Q: A tyrosine sits on a strand of the target, a cyanovirin-N domain protein from Nostocales, amid nonpolar side chains and beside a loop. What does this site want from a nanobody?

Target: MKLPFRGFALLTIASSLLTINFGISLPAQAAISCEPGTVIYHPNNSLATCLLAQDMNVQVSSPVAGTSNFPCKAKSYILFDEKGQFTSCELSEKIQIRNGNLVETCPAEYRVKLAVSDKGVVSITCTPS

Starting nanobody: QLQLVESGGGLVQPGGSLRLSCAASGFVTGSYLSAWVRQPHGKGLEYIATIYRDPNKIWYSDSVKGRFTISRDNAKNTLYLQMNSLKPEDTAMYYCARLVLDDDGEAREYKGQGTQVTVSS

Predicted starting complex, target first:
Amino acid sequence: MKLPFRGFALLTIASSLLTINFGISLPAQAAISCEPGTVIYHPNNSLATCLLAQDMNVQVSSPVAGTSNFPCKAKSYILFDEKGQFTSCELSEKIQIRNGNLVETCPAEYRVKLAVSDKGVVSITCTPS
Amino acid sequence: QLQLVESGGGLVQPGGSLRLSCAASGFVTGSYLSAWVRQPHGKGLEYIATIYRDPNKIWYSDSVKGRFTISRDNAKNTLYLQMNSLKPEDTAMYYCARLVLDDDGEAREYKGQGTQVTVSS
Repeated sequence: MKLPFRGFALLTIASSLLTINFGISLPAQAAISCEPGTVIYHPNNSLATCLLAQDMNVQVSSPVAGTSNFPCKAKSYILFDEKGQFTSCELSEKIQIRNGNLVETCPAEYRVKLAVSDKGVVSITCTPS
Repeated sequence: QLQLVESGGGLVQPGGSLRLSCAASGFVTGSYLSAWVRQPHGKGLEYIATIYRDPNKIWYSDSVKGRFTISRDNAKNTLYLQMNSLKPEDTAMYYCARLVLDDDGEAREYKGQGTQVTVSS
């Protein structure tokens, strides 16, 4: 996502830049349509998980890896961390996952999960749902 | 370690009723909801009913609303699904699941081994 977040602490504060520069770039947010009665919030009241009411494409951008697209399946749960960053969904269609020169296919109806290390390194796993 | 064990599946004729049970044992911390999830042969998983730990909010998918009822007995640590007006398209493996958001902000789904429900004339 490339938005004019000119008030980003990422752009003006060095200590905030070290923590905020990683993984914050989301597209113009499509409203997340949750099935009612399926929402769990983090303690800070940000959305943690819900069942999606409709398929949606989630874009995740990283300064190192560029933009990745995750087509998330309706009627399956989607997960976000406390910073509002996407971490997991069940796929509505297959995707390719790149790690350096290695490319692997994650099939439709498999679950992807993004894990962020303490150093901000993102790993992607793909498992059957 | 949370374990979930389903029971009560079987063969039933269309229009019939069946009651599923899910015994929970073990421990998790954090917020969670409990769910019934089904998987017709060769197809993906479908969440059909959920109930929150606290408050006791309930949700049903359109495919089962009005026919199925989710409930919980906290004293027995058991989740139930009353299924009425069963249709052949309700034929599936039925799983009890718990979607947990732990105190570290990580999400995890626990799912049992499943119980088969077959609706056939």

A: Every structure and binding effect here is predicted from modelled interfaces, not measured. Numbering is sequential along each chain, with no antibody scheme.

Q: Binder L99 touches target I40, T49 and Y77, while binder L101 touches target I40, H42 and A48. What happens to affinity with L99->S and L101->W?

A: Predicted affinity falls sharply, and no reliable pose emerges. Serine may leave a gap or tryptophan may crowd the patch.

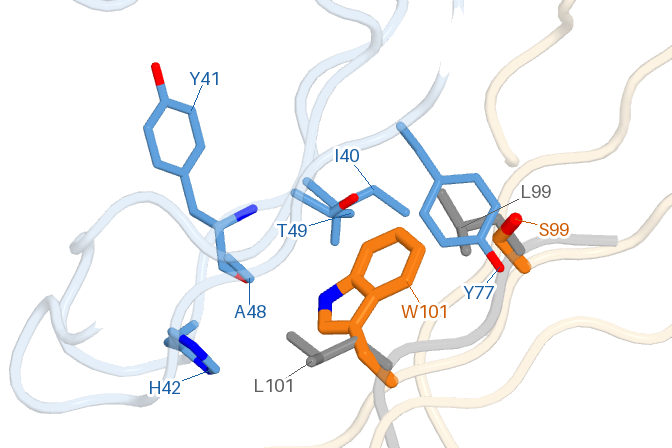
L99->S and L101->W overlaid on the earlier pose near target I40, H42 and Y77, with old side chains gray, new ones orange and target residues blue. Here and below, any dashes link polar atoms that lie close in one sampled model; some don't hold up in repeat predictions, and the text doesn't count them.

Q: Binder R53 has no steady target contact. Is binding worse or better with R53->K?

A: Worse, in the prediction, with an uncertain pose. The charge is kept, and the contacts don't explain the loss.

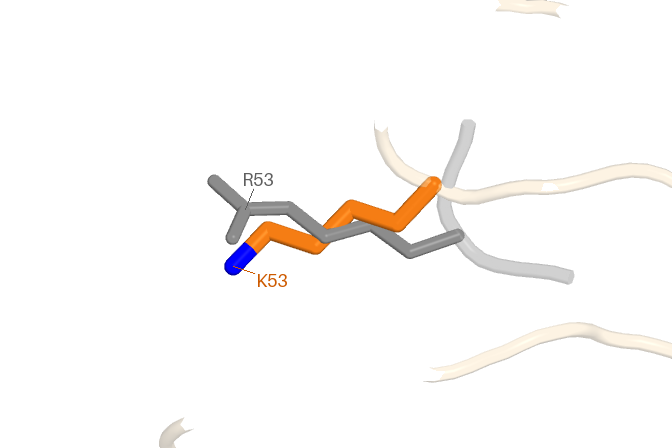
R53->K, with no target residue near enough to draw.

Q: Binder L99 lies against target I40, T49 and Y77, and binder G105 grazes target H42. Should L99->K with G105->S keep, gain or lose binding?

A: It is expected to lose heavily, and the mutant cannot be placed reliably. Burying lysine's charge is plausibly costly, though serine may contribute.

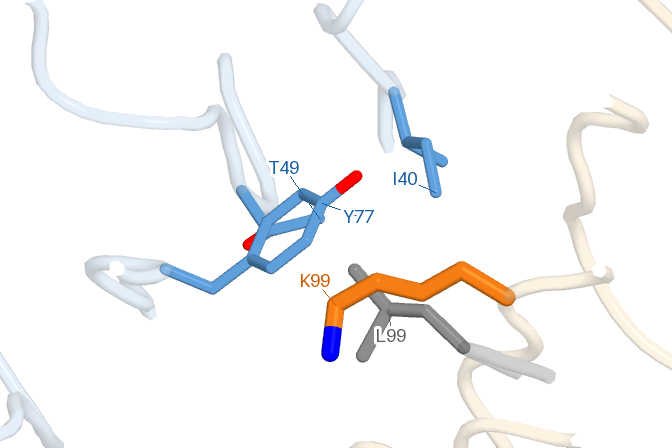
L99->K beside target I40, T49 and Y77.

Q: Binder L33 rests on target T38 and I40, and binder A107 on target L79. So with L33->I and A107->K, does binding go down?

A: Yes, predicted binding drops steeply, leaving no dependable pose. Isoleucine's branch near the backbone or lysine's length and charge could spoil the fit.

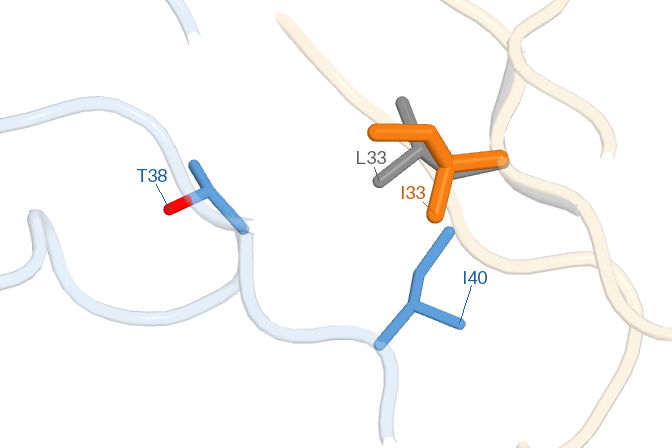
L33->I overlaid on the earlier pose, by target T38 and I40.

Q: Does L33->S alone, at that same contact with target T38 and I40, reduce affinity?

A: Yes, computed affinity decreases, and the pose is unresolved. Small, polar serine probably cannot cover those residues as leucine does.

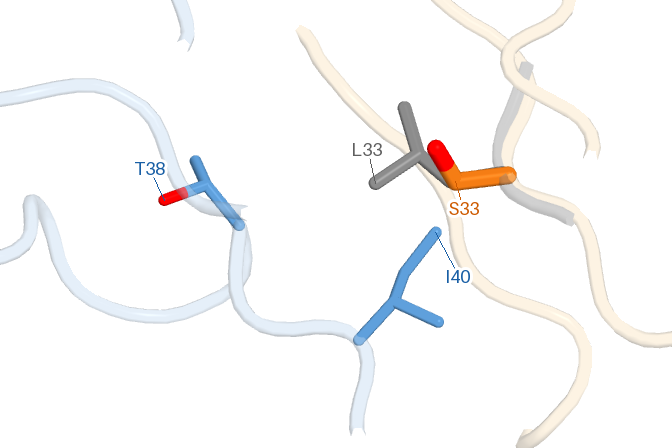
L33->S overlaid on the earlier pose, by target T38 and I40.

Q: Binder Y52 contacts target G37 and V39, hydrogen-bonding to the latter's backbone. Binder W59 covers target E35 through T38, plus L51. What happens with Y52->E and W59->A?

A: Predicted affinity falls sharply, without a trustworthy pose. Removing both aromatic side chains probably strips away much of the loop's cover.

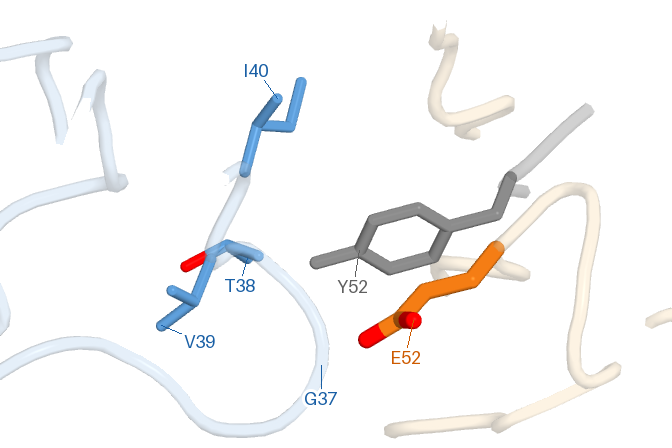
Y52->E beside target G37 through I40.

Q: Binder G105 and E109 only brush target H42 and Y77, respectively. Is binding worse or better with G105->E and E109->L?

A: Far better, as modelled, so this mutant replaces the start as the running best. Binder E105 meets target H42, though near the like charge of target E82, and binder L109 settles against target L51 and Y77. Binder L45 and Y47 also reach target K75, and binder L99 reaches target C50. Leucine plausibly extends the nonpolar interface, but neither swap is isolated.

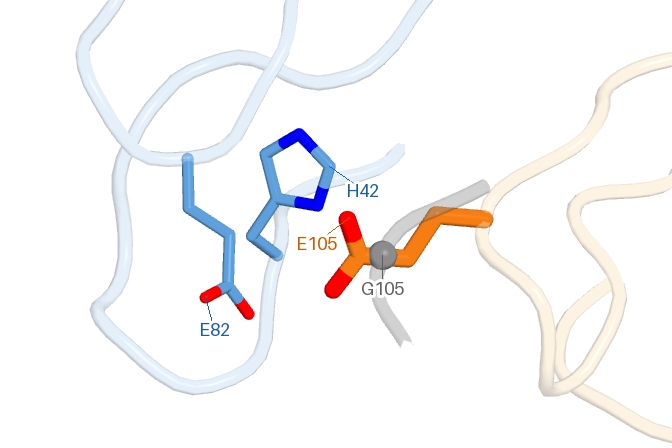
G105->E near target H42 and E82.

Q: Binder P55 makes no lasting target contact. Should P55->G keep, gain or lose binding?

A: It is predicted to gain, and becomes the running best. Glycine makes no steady contact either, and binder Y52 loses a hydrogen bond to target G37's backbone. The contacts don't explain the gain; a freer binder loop might.

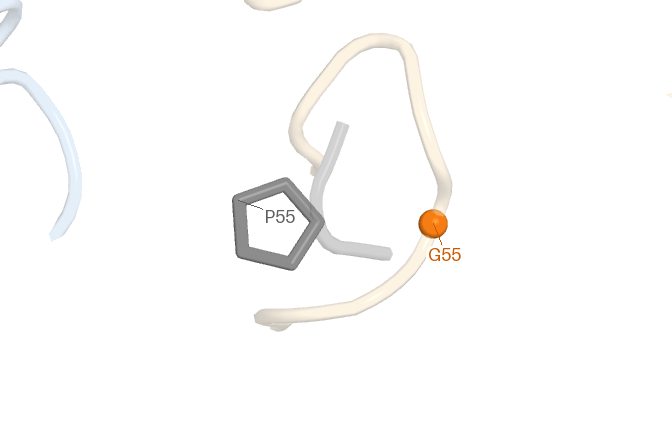
P55->G, with the old binder overlaid on the new pose and no target residue in range.

Q: Binder Y52 still lies on target G37 and V39. If I introduce Y52->H, does binding go down?

A: Yes, modelled binding drops greatly. Histidine keeps the hydrogen bond to target V39 but loses the packing, and binder L45 and Y47 lose interactions with target K75. That bond alone seems insufficient without the larger ring.

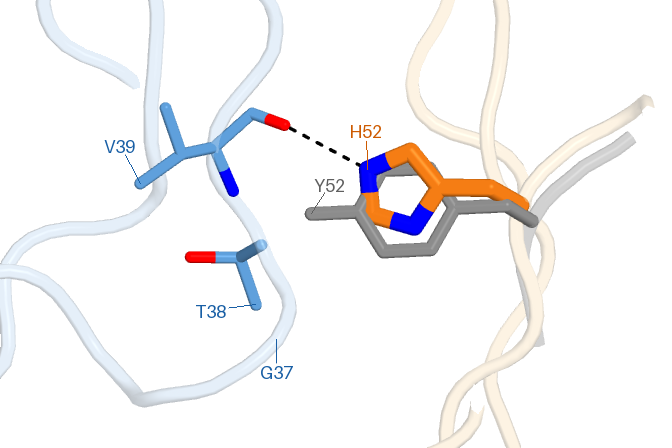
Y52->H beside target G37, T38 and V39.

Q: Binder S31 skims target I40, and binder L101 contacts target I40 and A48. Does S31->F with L101->W reduce affinity?

A: Yes, predicted affinity decreases sharply, with no convincing pose. Both mutants carrying W101 fare badly, suggesting crowding, but each includes another swap.

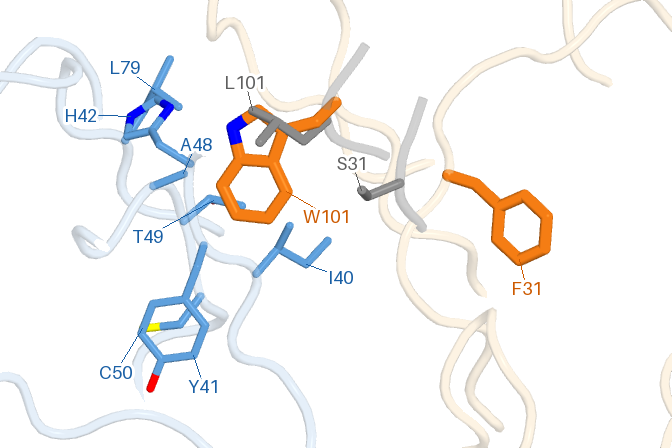
S31->F and L101->W overlaid on the earlier pose, near target I40, H42 and A48.

Q: What happens with L101->Q, at that same contact, plus R108->H, where the binder's arginine grazes target Y77?

A: Computed affinity falls steeply. Glutamine retains target I40 but not A48, and histidine has no steady contact. The pose shifts, with binder L45 and Y47 leaving target K75. A polar amide may suit the patch poorly, though either swap could be responsible.

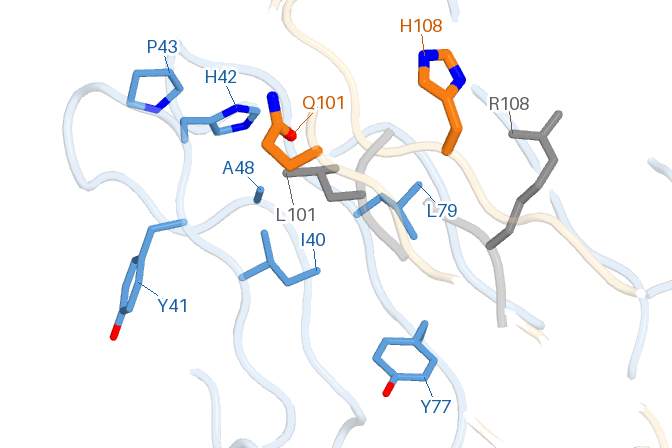
L101->Q and R108->H near target I40, A48 and Y77.

Q: Binder S34 has no steady target contact, while binder E105 touches target H42 near target E82. Is binding worse or better with S34->D and E105->G?

A: Better, by prediction, and both enter the running best. Aspartate makes no steady contact, and the restored glycine just brushes target H42 and L79. Relief of repulsion from target E82 may help, but aspartate's share is unknown. The reversal also suggests L109 drives the earlier gain.

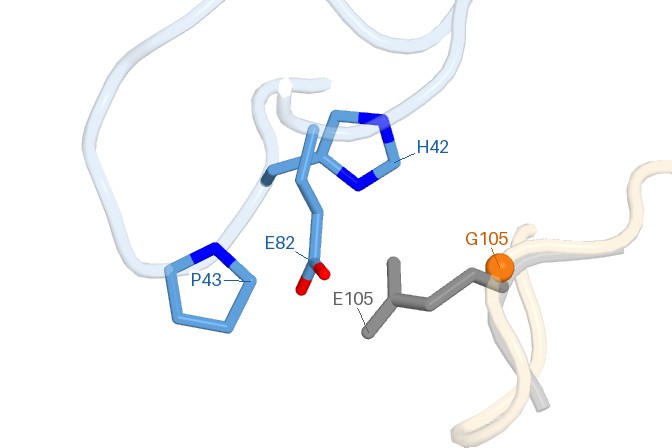
E105->G near target H42, P43 and E82.

Q: Binder R108 has only glancing contact with target Y77. Should R108->K keep, gain or lose binding?

A: It is expected to lose a great deal. Lysine finds no steady contact and the pose shifts: binder L45 trades target K75 for K73 and S129, and binder Y47 loses its hydrogen bond to target K75. Arginine's faint contact doesn't explain so large an effect.

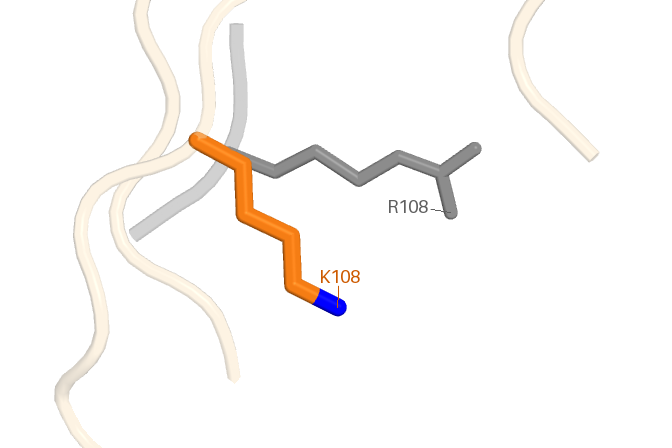
R108->K, with the old binder overlaid on the new pose and no target residue in range.

Q: Binder A107 now nestles against target T49, Y77 and L79, its backbone hydrogen-bonding to that tyrosine. So with A107->G, does binding go down?

A: Yes, predicted binding drops sharply. Only a light touch on target L79 remains. Alanine's methyl probably fills a small hollow and steadies the backbone for that bond.

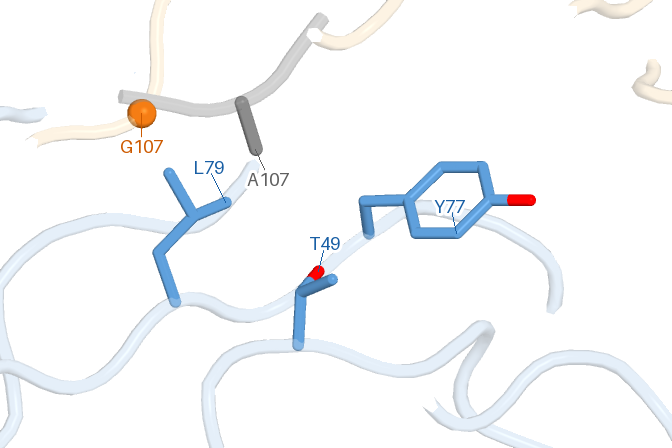
A107->G beside target T49, Y77 and L79.

Q: Binder L33 still covers target T38 and I40. Does L33->D reduce affinity?

A: Yes, modelled affinity decreases greatly, and no pose is dependable. As with serine, nonpolar contact is probably lost, here with the added cost of burying a charge.

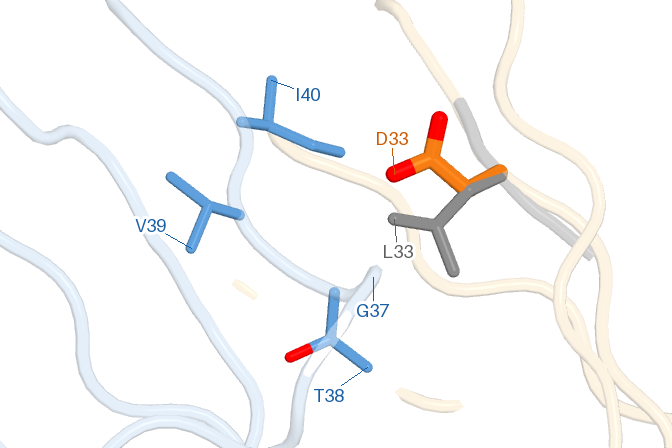
L33->D overlaid on the earlier pose, by target G37 through I40.

Q: Binder Y52 holds target G37 and V39, and binder G105 skims target H42 and L79. What happens with Y52->F and G105->A?

A: Predicted affinity falls steeply. In a shifted pose, phenylalanine meets target T38 and I40, the hydrogen bond to target V39 is gone, and alanine meets target H42 and E82. Tyrosine's hydroxyl may position the ring, though alanine could also displace the binder.

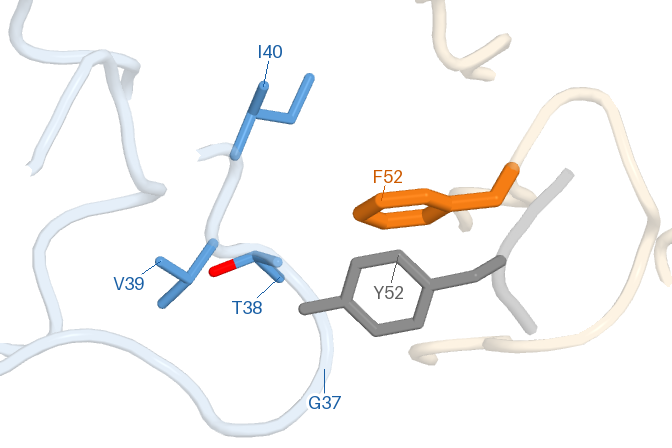
Y52->F beside target G37 through I40.

Q: Binder E106 forms a salt bridge with target K113, and binder R108 grazes target Y77. Is binding worse or better with E106->D and R108->H?

A: Neither; predicted binding is about unchanged, so the running best stays. The shorter aspartate loses the bridge and brushes target L79, histidine grazes target Y77, and binder A107 loses contact with target L79. The bridge seems dispensable, unless histidine compensates.

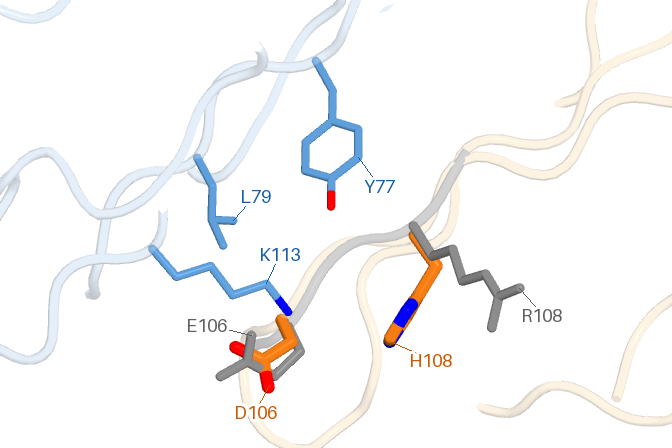
E106->D and R108->H near target Y77, L79 and K113.

Q: Which design is best overall?

A: The one carrying S34->D, P55->G and E109->L, predicted to bind far better than the start, with a confidently modelled interface.

Final nanobody: QLQLVESGGGLVQPGGSLRLSCAASGFVTGSYLDAWVRQPHGKGLEYIATIYRDGNKIWYSDSVKGRFTISRDNAKNTLYLQMNSLKPEDTAMYYCARLVLDDDGEARLYKGQGTQVTVSS

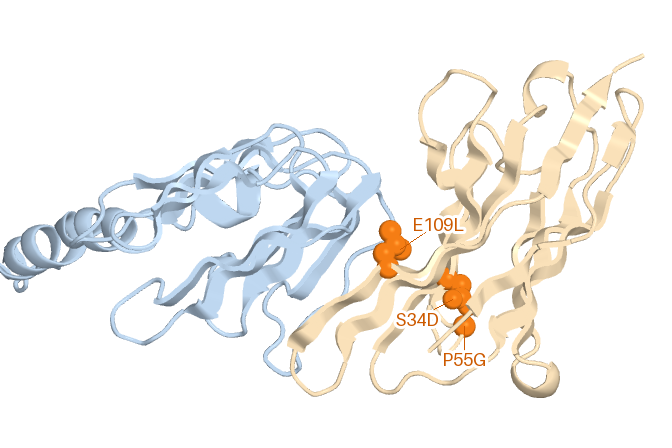
The final complex, with the target pale blue, the binder pale orange and side chains differing from the start as orange spheres.

Q: So what does this target want from a binder?

A: The predictions favor nonpolar cover for target I40, L51, Y77 and L79, supplied by leucines at binder positions 33, 99, 101 and 109 and a small alanine at 107. Along the target loop, they favor binder Y52, offering both a ring and a hydrogen bond to target V39. Binder W59 adds aromatic cover, while binder T50 and Y47 bond to the backbones of target G37 and K75, respectively, though none of these three is varied alone.

They also favor glycine at binder 55, and D34 together with G105. They disfavor polar or charged replacements for the interface leucines and extra bulk at binder 101 or 107, although much of that evidence comes from paired swaps. Even lysine for binder R53 or R108 is predicted to cost binding, despite how little those arginines touch the target.